The target is the type IIL restriction-modification enzyme MmeI from Corynebacterium.

Target sequence: MDGGNYLFTDDQFREFLSRDPEARQYFHPWIGCKEFLHGYHRRVLWTGDMSPAELEAHPFIAERVKAVHDFRLQSSSTQTVRLAGKPQRFHVENMPDGKSIVVPKVSSERRRYIPLGMIEPETFASDLVFLIPNASLFLFGVLHSEIHNVWMRAVAGRLKSDYRYSAGVVYNNFVFPGVTDKQRKDVEEAAQRVLNARGNYKDVMLADMYDPDDEWMYPELFGAHSELDSAVAQCYGFALDGLEHDEKEQFILSELLTRHAKIVS

Starting nanobody, numbered sequentially rather than by an antibody scheme: EVQLVESGGGVVQPGGSLRLSCAASGSISSNSVMAWYRQAPGKQRELVALIFNTGITVSADSVKGRFTISRVNAKDTVYLQMNSLRPEDTALYYCYMLLFTEDSSRHYWGQGTLVTVSS

Computed backbone of the complex, before any changes:
């Protein structure tokens, strides 16, 4: 709801900086669901910390602030009018101090693994992604495993055919394993190998890497996922090797629900 | 808040069939798991079958191929079709609902319906 005035492509960002090089300090990396999955690079112009004197010193920023202000004031939405001059209210007030896990809120039902990522605290995010703040590599590994994905597919709501990942329904009801220090390290190492393997396929979008029809094209990545799945299964004490697809899902769900019932009883 | 009322139990001969129904007083179409449990005299309560809102089912090994759980969300009703019944299936059968909410999860139990398999 900025009329396109605060979100910049790389080309628009470079063009803006050519006219005002000192404006760089007011730009931040920005990530939404599309940008995360398709590798689009965006930046957001954040003006919330600018004084009137700073705005006066940056006439091209001031022009954008006025355009957003005029766009929002013409809206019939009271919430849109209140947000004039701010790109994302939630993100500004709740910036984490450490790394966050990015989870797309909506995912195709076809995916075996929801593509997850880790972002630095400086990155702004749209309301189309779920952020888990101050996240460890262990947490990333567990959430990026087949066990968590089986859980998500079973309990998530739908937006038409797509899965809707929500904190309350999916994440907060998921039972995490109790682990030894060794098991934690094994999961973290396997999760890191997944992230490293993604880096080996340069110029390939996450959406393409995680298309189930194309997994054969990315053997290093899905080899790393197999190792991660094994490490996470060991944390739960699950013997999943040799189970057919439906048997594995039924076993995982039965075990997770049993443990869930013990925690909430 | 949610009440579960079972019906369809009764006495049946070995090899026979029964269909249990569980009517819920509230919607079962949102983020819920519906299940049937059973408890035979002197035994612990055990899961028979469950069904997620997505249609994925889980059944106990002892009933696989014989019992089928289903749900009709528009009627807020869950069914257990019980075929090829055996004397060891004799038990009090309970409907169960696990409702996931944004805050937590909530559990609801029915009062149970008796199934007796005897000649």
């Amino acid at each position: 709801m900025d009329g396109g005035n605060y979100l910049f492509t790389d080309d628009q960002f470079r063009e803006f900086l050519s006219r005002d090089p000192e404006a760089r300090q007011y730009f931040h990396p920005w990530i939404g669901c599309k940008e995360f999955l398709h590798g689009y690079h965006r930046r957001v112009l954040w003006t919330g910390d600018m004084s009137p004197a700073e705005l006066e010193a940056h006439p091209f920023i001031a022009e954008r602030v006025k355009a957003v202000h005029d766009f929002r004031l013409q809206s019939s939405s009271t919430q849109t009018v209140r947000l004039a001059g701010k790109p994302q209210r939630f993100h500004v007030e709740n910036m984490p101090d450490g790394k966050s896990i990015v989870v797309p809120k909506v995912s195709s039902e076809r995916r075996r693994y929801i593509p997850l990522g880790m972002i630095e605290p400086e990155t702004f995010a749209s309301d189309l992604v779920f952020l888990i703040p101050n996240a460890s590599l262990f947490l990333f590994g567990v959430l990026h495993s087949e066990i968590h994905n089986v859980w998500m597919r079973a309990v998530a709501g739908r937006l038409k055919s797509d899965y809707r990942y929500s904190a309350g329904v999916v994440y907060n009801n998921f039972v995490f394993p109790g682990v030894t220090d060794k098991q934690r390290k094994d999961v973290e190492e396997a999760a890191q190998r997944v992230l490293n393997a993604r880096g080996n396929y340069k110029d390939v979008m996450l959406a393409d890497m995680y298309d189930p029809d194309d997994e054969w094209m990315y053997p290093e990545l899905f080899g790393a996922h197999s190792e991660l799945d094994s490490a996470v299964a060991q944390c739960y004490g699950f013997a999943l090797d040799g189970l057919e697809h439906d048997e594995k899902e039924q076993f995982i769900l039965s075990e997770l629900l049993t443990r869930h019932a013990k925690i909430v009883s | 808040e949610v009440q579960l009322v079972e019906s369809g139990g009764g006495v049946v001969q070995p090899g026979g069939s029964l269909r249990l129904s569980c009517a819920a007083s509230g919607s079962i179409s949102s983020n819920s798991v519906m299940a049937w449990y059973r408890q035979a005299p002197g035994k612990q309560r055990e899961l028979v079958a469950l069904i997620f809102n997505t249609g994925i089912t889980v059944s106990a090994d002892s009933v696989k191929g014989r019992f089928t759980i289903s749900r009709v969300n528009a009627k807020d009703t869950v069914y257990l079709q019980m075929n090829s019944l055996r004397p060891e299936d004799t038990a009090l059968y309970y409907c169960y609902m696990l409702l996931f909410t944004e805050d937590s999860s909530r559990h609801y139990w029915g009062q149970g319906t008796l199934v007796t398999v005897s000649s």

Nothing here is measured in the lab; every structure and every effect on binding is a model's prediction.

## Trial 1: I56T

The binder's I56, in CDR2, rests against target A154 and L253. Would you label I56T a gain, a loss or neutral for binding?

Neutral, by prediction, so the starting design remains the current lead. T56 keeps the contact with L253 and gives up A154, which suggests that a smaller, more polar side chain is enough here.

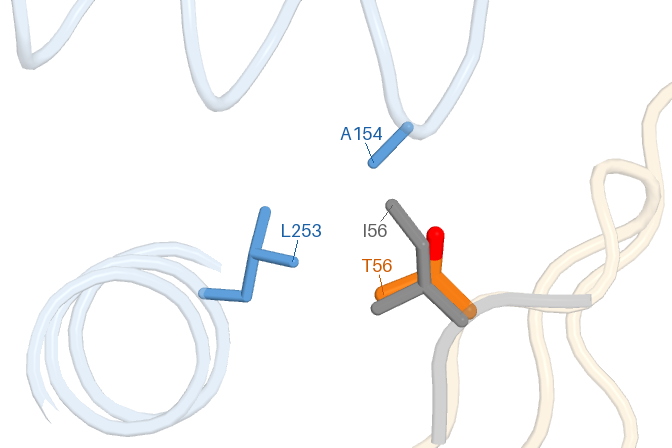
I56T beside target A154 and L253, with the old side chain in gray, the new one in orange and target residues in blue. Each close-up shows one of several predicted models, with close polar atoms joined by dashes; a bond that most other predictions lack is treated as absent in the text.

## Trial 2: S104I

In CDR3, the binder's S104 only grazes target N173. Is S104I an upgrade or a downgrade?

A predicted downgrade, and the swap is dropped. The model cannot place this variant reliably. A bulky, branched side chain may restrict the shapes the loop can take.

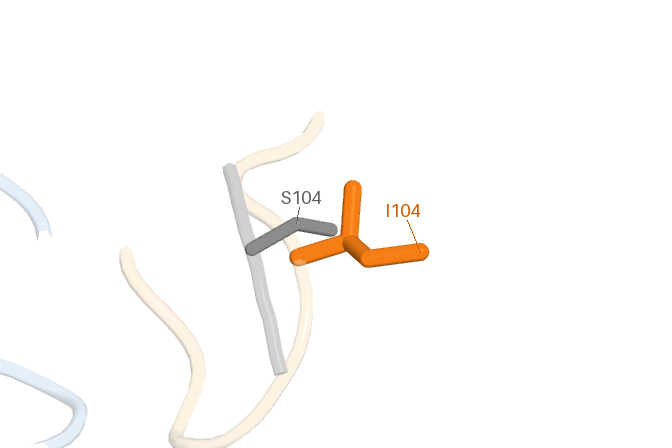
S104I, with no target residue near enough to draw.

## Trial 3: N31I+H107G

The binder's N31, in CDR1, touches target V169, and its H107, in CDR3, touches target V264. With N31I+H107G, would the complex be more or less stable?

About equally stable in the model, so neither swap is kept. I31 finds no consistent partner, and G107 only brushes V264. Neither original contact appears essential.

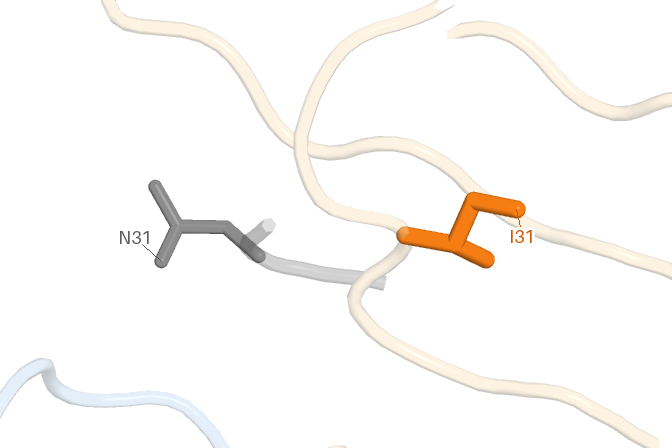
N31I, with the old binder laid onto the new pose and no target residue near enough to draw.

## Trial 4: L98N+T101R

In the binder's CDR3, L98 lies against target H260, while T101 skims target G168, V169 and N173. Is L98N+T101R a gain, a loss or neutral?

A computed loss, and the current lead stands. No trustworthy binding geometry emerges. Either losing leucine's nonpolar surface or adding a long, charged arginine could be responsible.

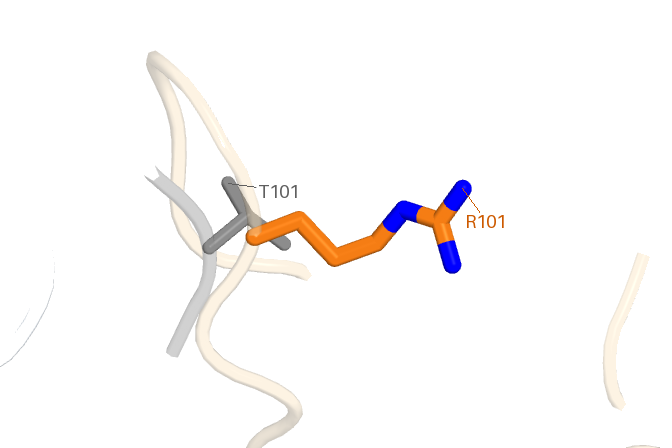
T101R, with the variant laid onto the earlier design's pose and no target residue near enough to draw.

## Trial 5: F100T

The ring of the binder's F100, in CDR3, nestles among target W151, V155, N173 and H260. For binding, is F100T an upgrade or a downgrade?

A downgrade, the model predicts, so F100 stays. The variant's placement is uncertain. Threonine is probably too short and too polar to fill this largely hydrophobic pocket.

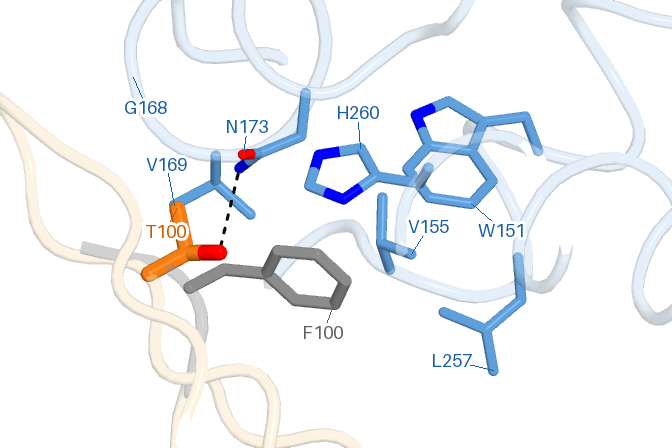
F100T among target W151, V155, G168, V169, N173, L257 and H260.

## Trial 6: F100R

F100R puts arginine where the binder's ring meets target W151, V155, N173 and H260. Would the complex be more or less stable?

Less stable, by prediction, and the swap is discarded. The model settles on no clear arrangement. Arginine has ample length, but burying its charge beside tryptophan and valine is likely to be costly.

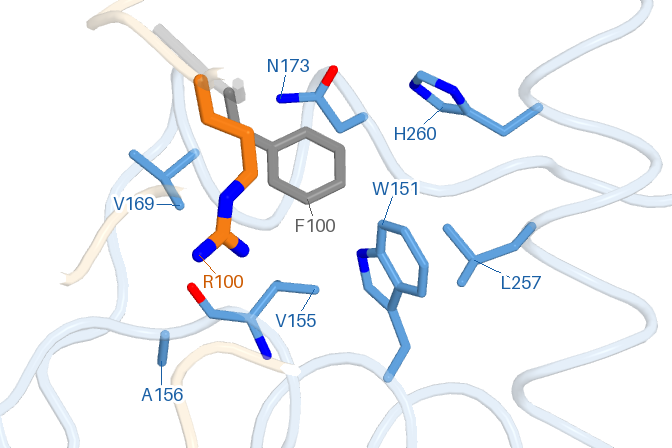
F100R laid onto the earlier design's pose, with target W151, V155, A156, V169, N173, L257 and H260.

## Trial 7: F100N

F100N trades the same binder ring, in contact with target W151, V155, N173 and H260, for a small amide. Is that a gain, a loss or neutral?

A predicted loss, leaving the current lead unchanged. Again there is no dependable pose. Since polar replacements of different sizes all fare worse, the pocket seems to need nonpolar surface.

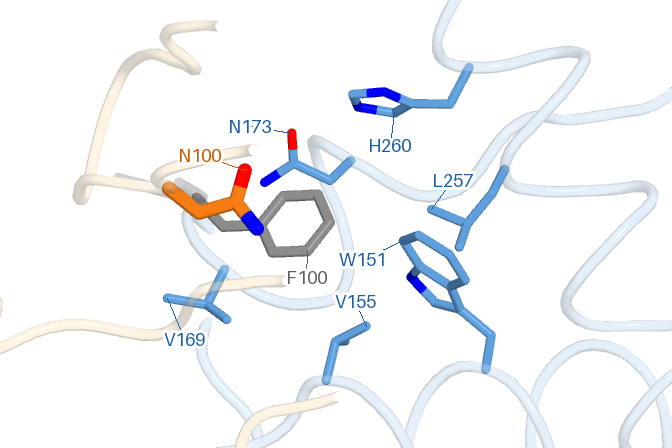
F100N laid onto the earlier design's pose, with target W151, V155, V169, N173, L257 and H260.

## Trial 8: T54V

The binder's T54, in CDR2, sits against target A154. Is T54V an upgrade or a downgrade?

Neither; it is modelled as a sideways move and is not kept. V54 makes only glancing contact with target R153, A154 and R158. Valine resembles threonine in shape, so the hydroxyl seems to matter little in this pose.

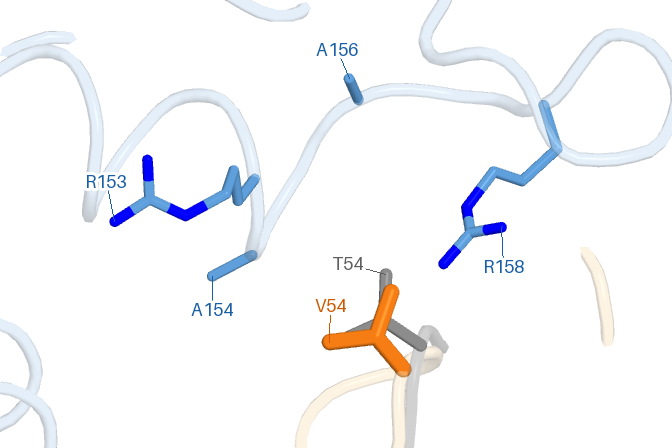
T54V beside target R153, A154, A156 and R158.

## Trial 9: E102K

The binder's E102, in CDR3, hydrogen-bonds to the backbone of target G168. If E102K reversed its charge, would the complex be more or less stable?

About equally stable, as computed, so E102 stays. K102 instead uses its own backbone to bond with target N172. Such a bond needs no particular side chain, which may explain the tolerance.

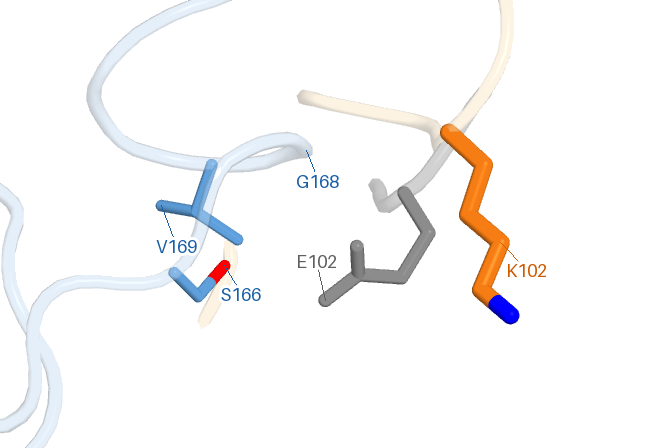
E102K beside target S166, G168 and V169.

## Trial 10: L98P

The binder's L98 leans on target H260. Would you call L98P a gain, a loss or neutral?

Neutral in the prediction, and the current lead holds. P98 just reaches target L257. Elsewhere, binder L50 meets target S254, binder Y96 meets target A261, and binder S105 hydrogen-bonds to target N173. These new contacts may offset the missing leucine.

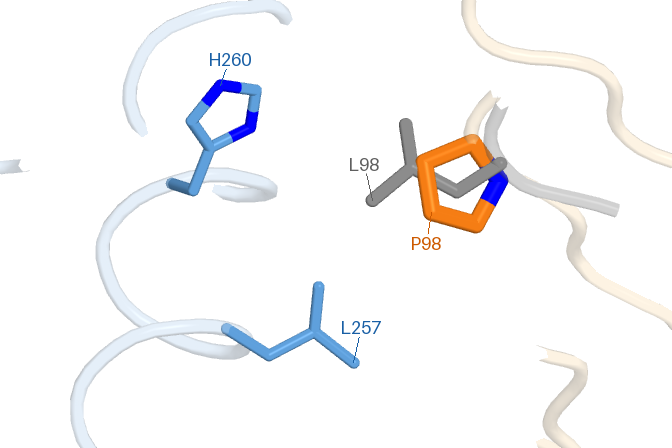
L98P beside target L257 and H260.

## Trial 11: N31I

The binder's N31, which contacts target V169, is now swapped alone. Is N31I an upgrade or a downgrade?

Neither; predicted binding is about the same, and N31 stays. As in trial 3, I31 has no lasting contact with the target. Added hydrophobicity presumably earns nothing without a surface to cover.

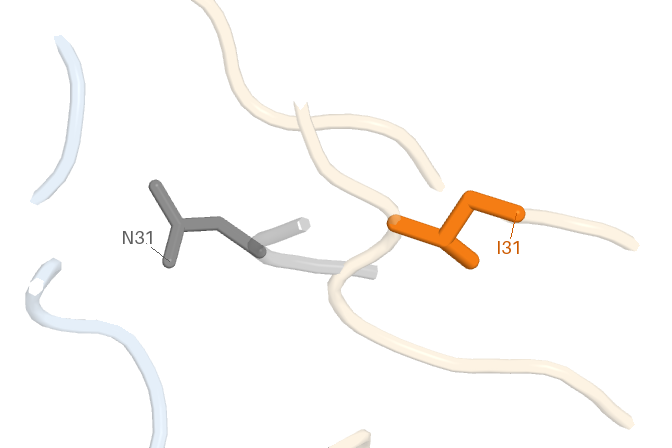
N31I alone, with the old binder laid onto the new pose and no target residue near enough to draw.

## Trial 12: S104G

The binder's S104 lies at the fringe of target N173. With S104G, would the complex be more or less stable?

More stable, the model predicts, and this variant becomes the current lead. G104 still only grazes N173, so its contacts do not explain the gain. Given that isoleucine fares worse here, the loop may benefit from less bulk or a freer backbone.

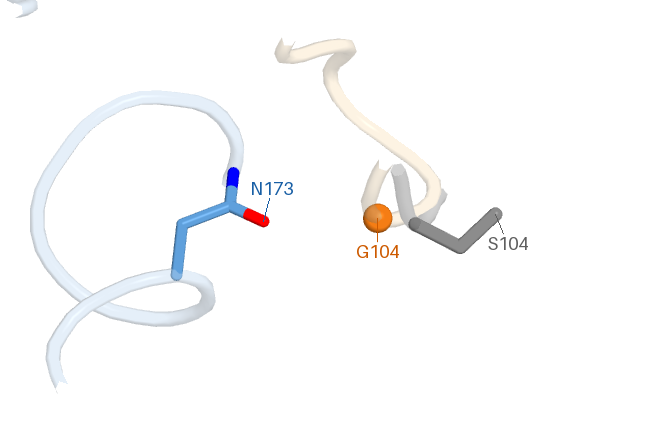
S104G beside target N173.

## Trial 13: F100L+H107N

The binder's F100 sits among target W151, V155, N173 and H260, and its H107 rests on target V264. Is F100L+H107N a gain, a loss or neutral?

A predicted gain, and both swaps join S104G in the current lead. L100 keeps W151, V155 and N173, while N107 lightly touches target H260 and A261.

The pose also shifts. Binder L47 and F52 pick up target S254 and V155 respectively, and binder T54 hydrogen-bonds to the backbone of target A154. Binder I56 leaves target L253, and binder E102 loses its bonds to target S166 and G168. Leucine plausibly supplies the nonpolar surface that the polar replacements lack, but neither swap can be credited alone.

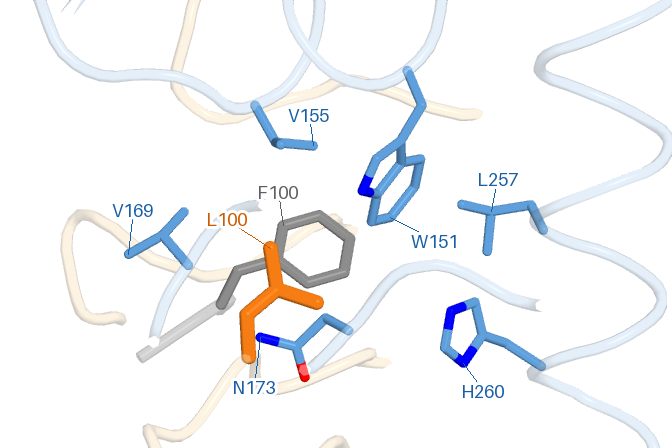
F100L among target W151, V155, V169, N173, L257 and H260.

## Trial 14: V33G

In the current lead, V33 of CDR1 presses against target L257. Is V33G an upgrade or a downgrade?

A large predicted downgrade, so V33 stays. The model finds no convincing way to seat the variant. Glycine probably leaves a gap beside L257, and may also loosen the binder's own structure.

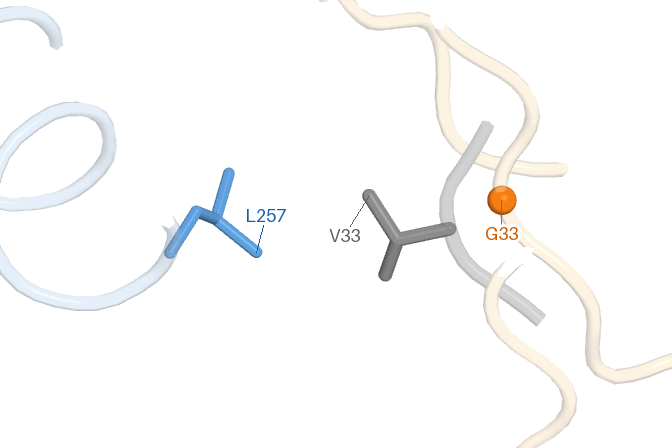
V33G beside target L257.

## Trial 15: Y96D

The binder's Y96, at the base of CDR3, lies against target L257 and A261 and hydrogen-bonds to the A261 backbone. Would Y96D make the complex more or less stable?

Less stable, as modelled, and the swap is rejected. D96 holds no steady contact, and binder V33, L47 and V58 lose target L257, S254 and L253 respectively. A short, charged side chain apparently cannot replace a ring that helps seat the binder along this helix.

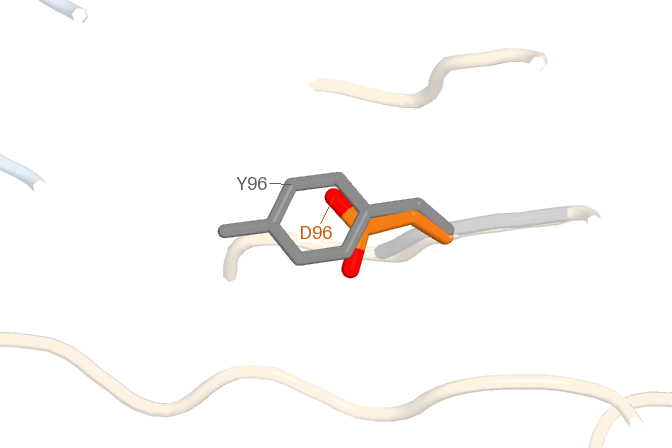
Y96D, with the old binder laid onto the new pose and no target residue near enough to draw.

## Trial 16: T101G

The binder's T101 now hydrogen-bonds through its backbone to target N173. Is T101G a gain, a loss or neutral?

A computed gain, and the swap enters the current lead. G101 keeps the same bond, while binder E102 loses contact with target G168. The contacts do not account for the improvement; glycine may let the loop hold its bond with less strain.

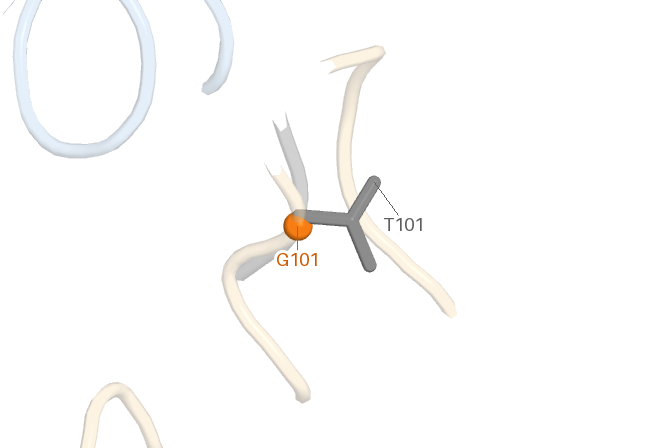
T101G, with no target residue near enough to draw.

## The resulting design

The best design carries F100L+T101G+S104G+H107N, all in CDR3. It is predicted to bind far better than the start, though the modelled interface is only moderately certain.

Final sequence: EVQLVESGGGVVQPGGSLRLSCAASGSISSNSVMAWYRQAPGKQRELVALIFNTGITVSADSVKGRFTISRVNAKDTVYLQMNSLRPEDTALYYCYMLLLGEDGSRNYWGQGTLVTVSS

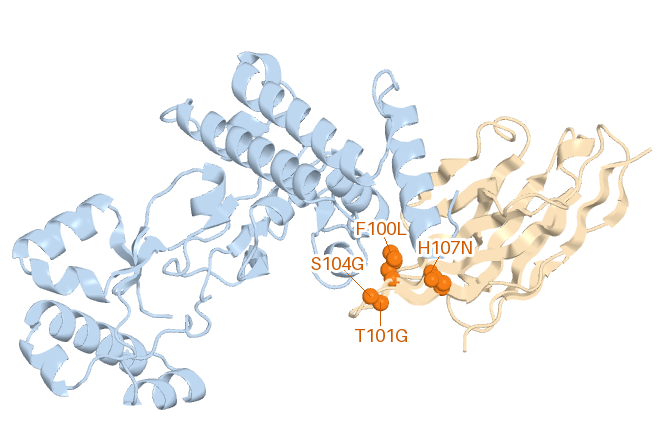
The whole final complex, with the target in pale blue, the binder in pale orange and the side chains that differ from the start as orange spheres.

## What this target wants

The predictions favor nonpolar cover for the target helix around L257, supplied by binder V33, L50, F52, Y96 and L98. The evidence is strongest for V33 and for Y96, which also bonds to the backbone of target A261. L50 and F52 are untested, as are the framework residues Y37, R45 and W109 that meet target I263.

At binder position 100, they favor a sizeable hydrophobic side chain, leucine or phenylalanine, against target W151 and V155. Nearby, they prefer glycine at binder positions 101 and 104, in a loop whose backbone bonds to target N172 and N173. Binder N107 bonds to the backbone of target H260 in the final model, though its separate contribution is unknown.

The swaps tried at binder positions 31, 54, 56 and 102 make little predicted difference in the starting design. The model disfavors polar or charged residues at 100, glycine at 33, aspartate at 96, isoleucine's bulk at 104, and the pair L98N+T101R.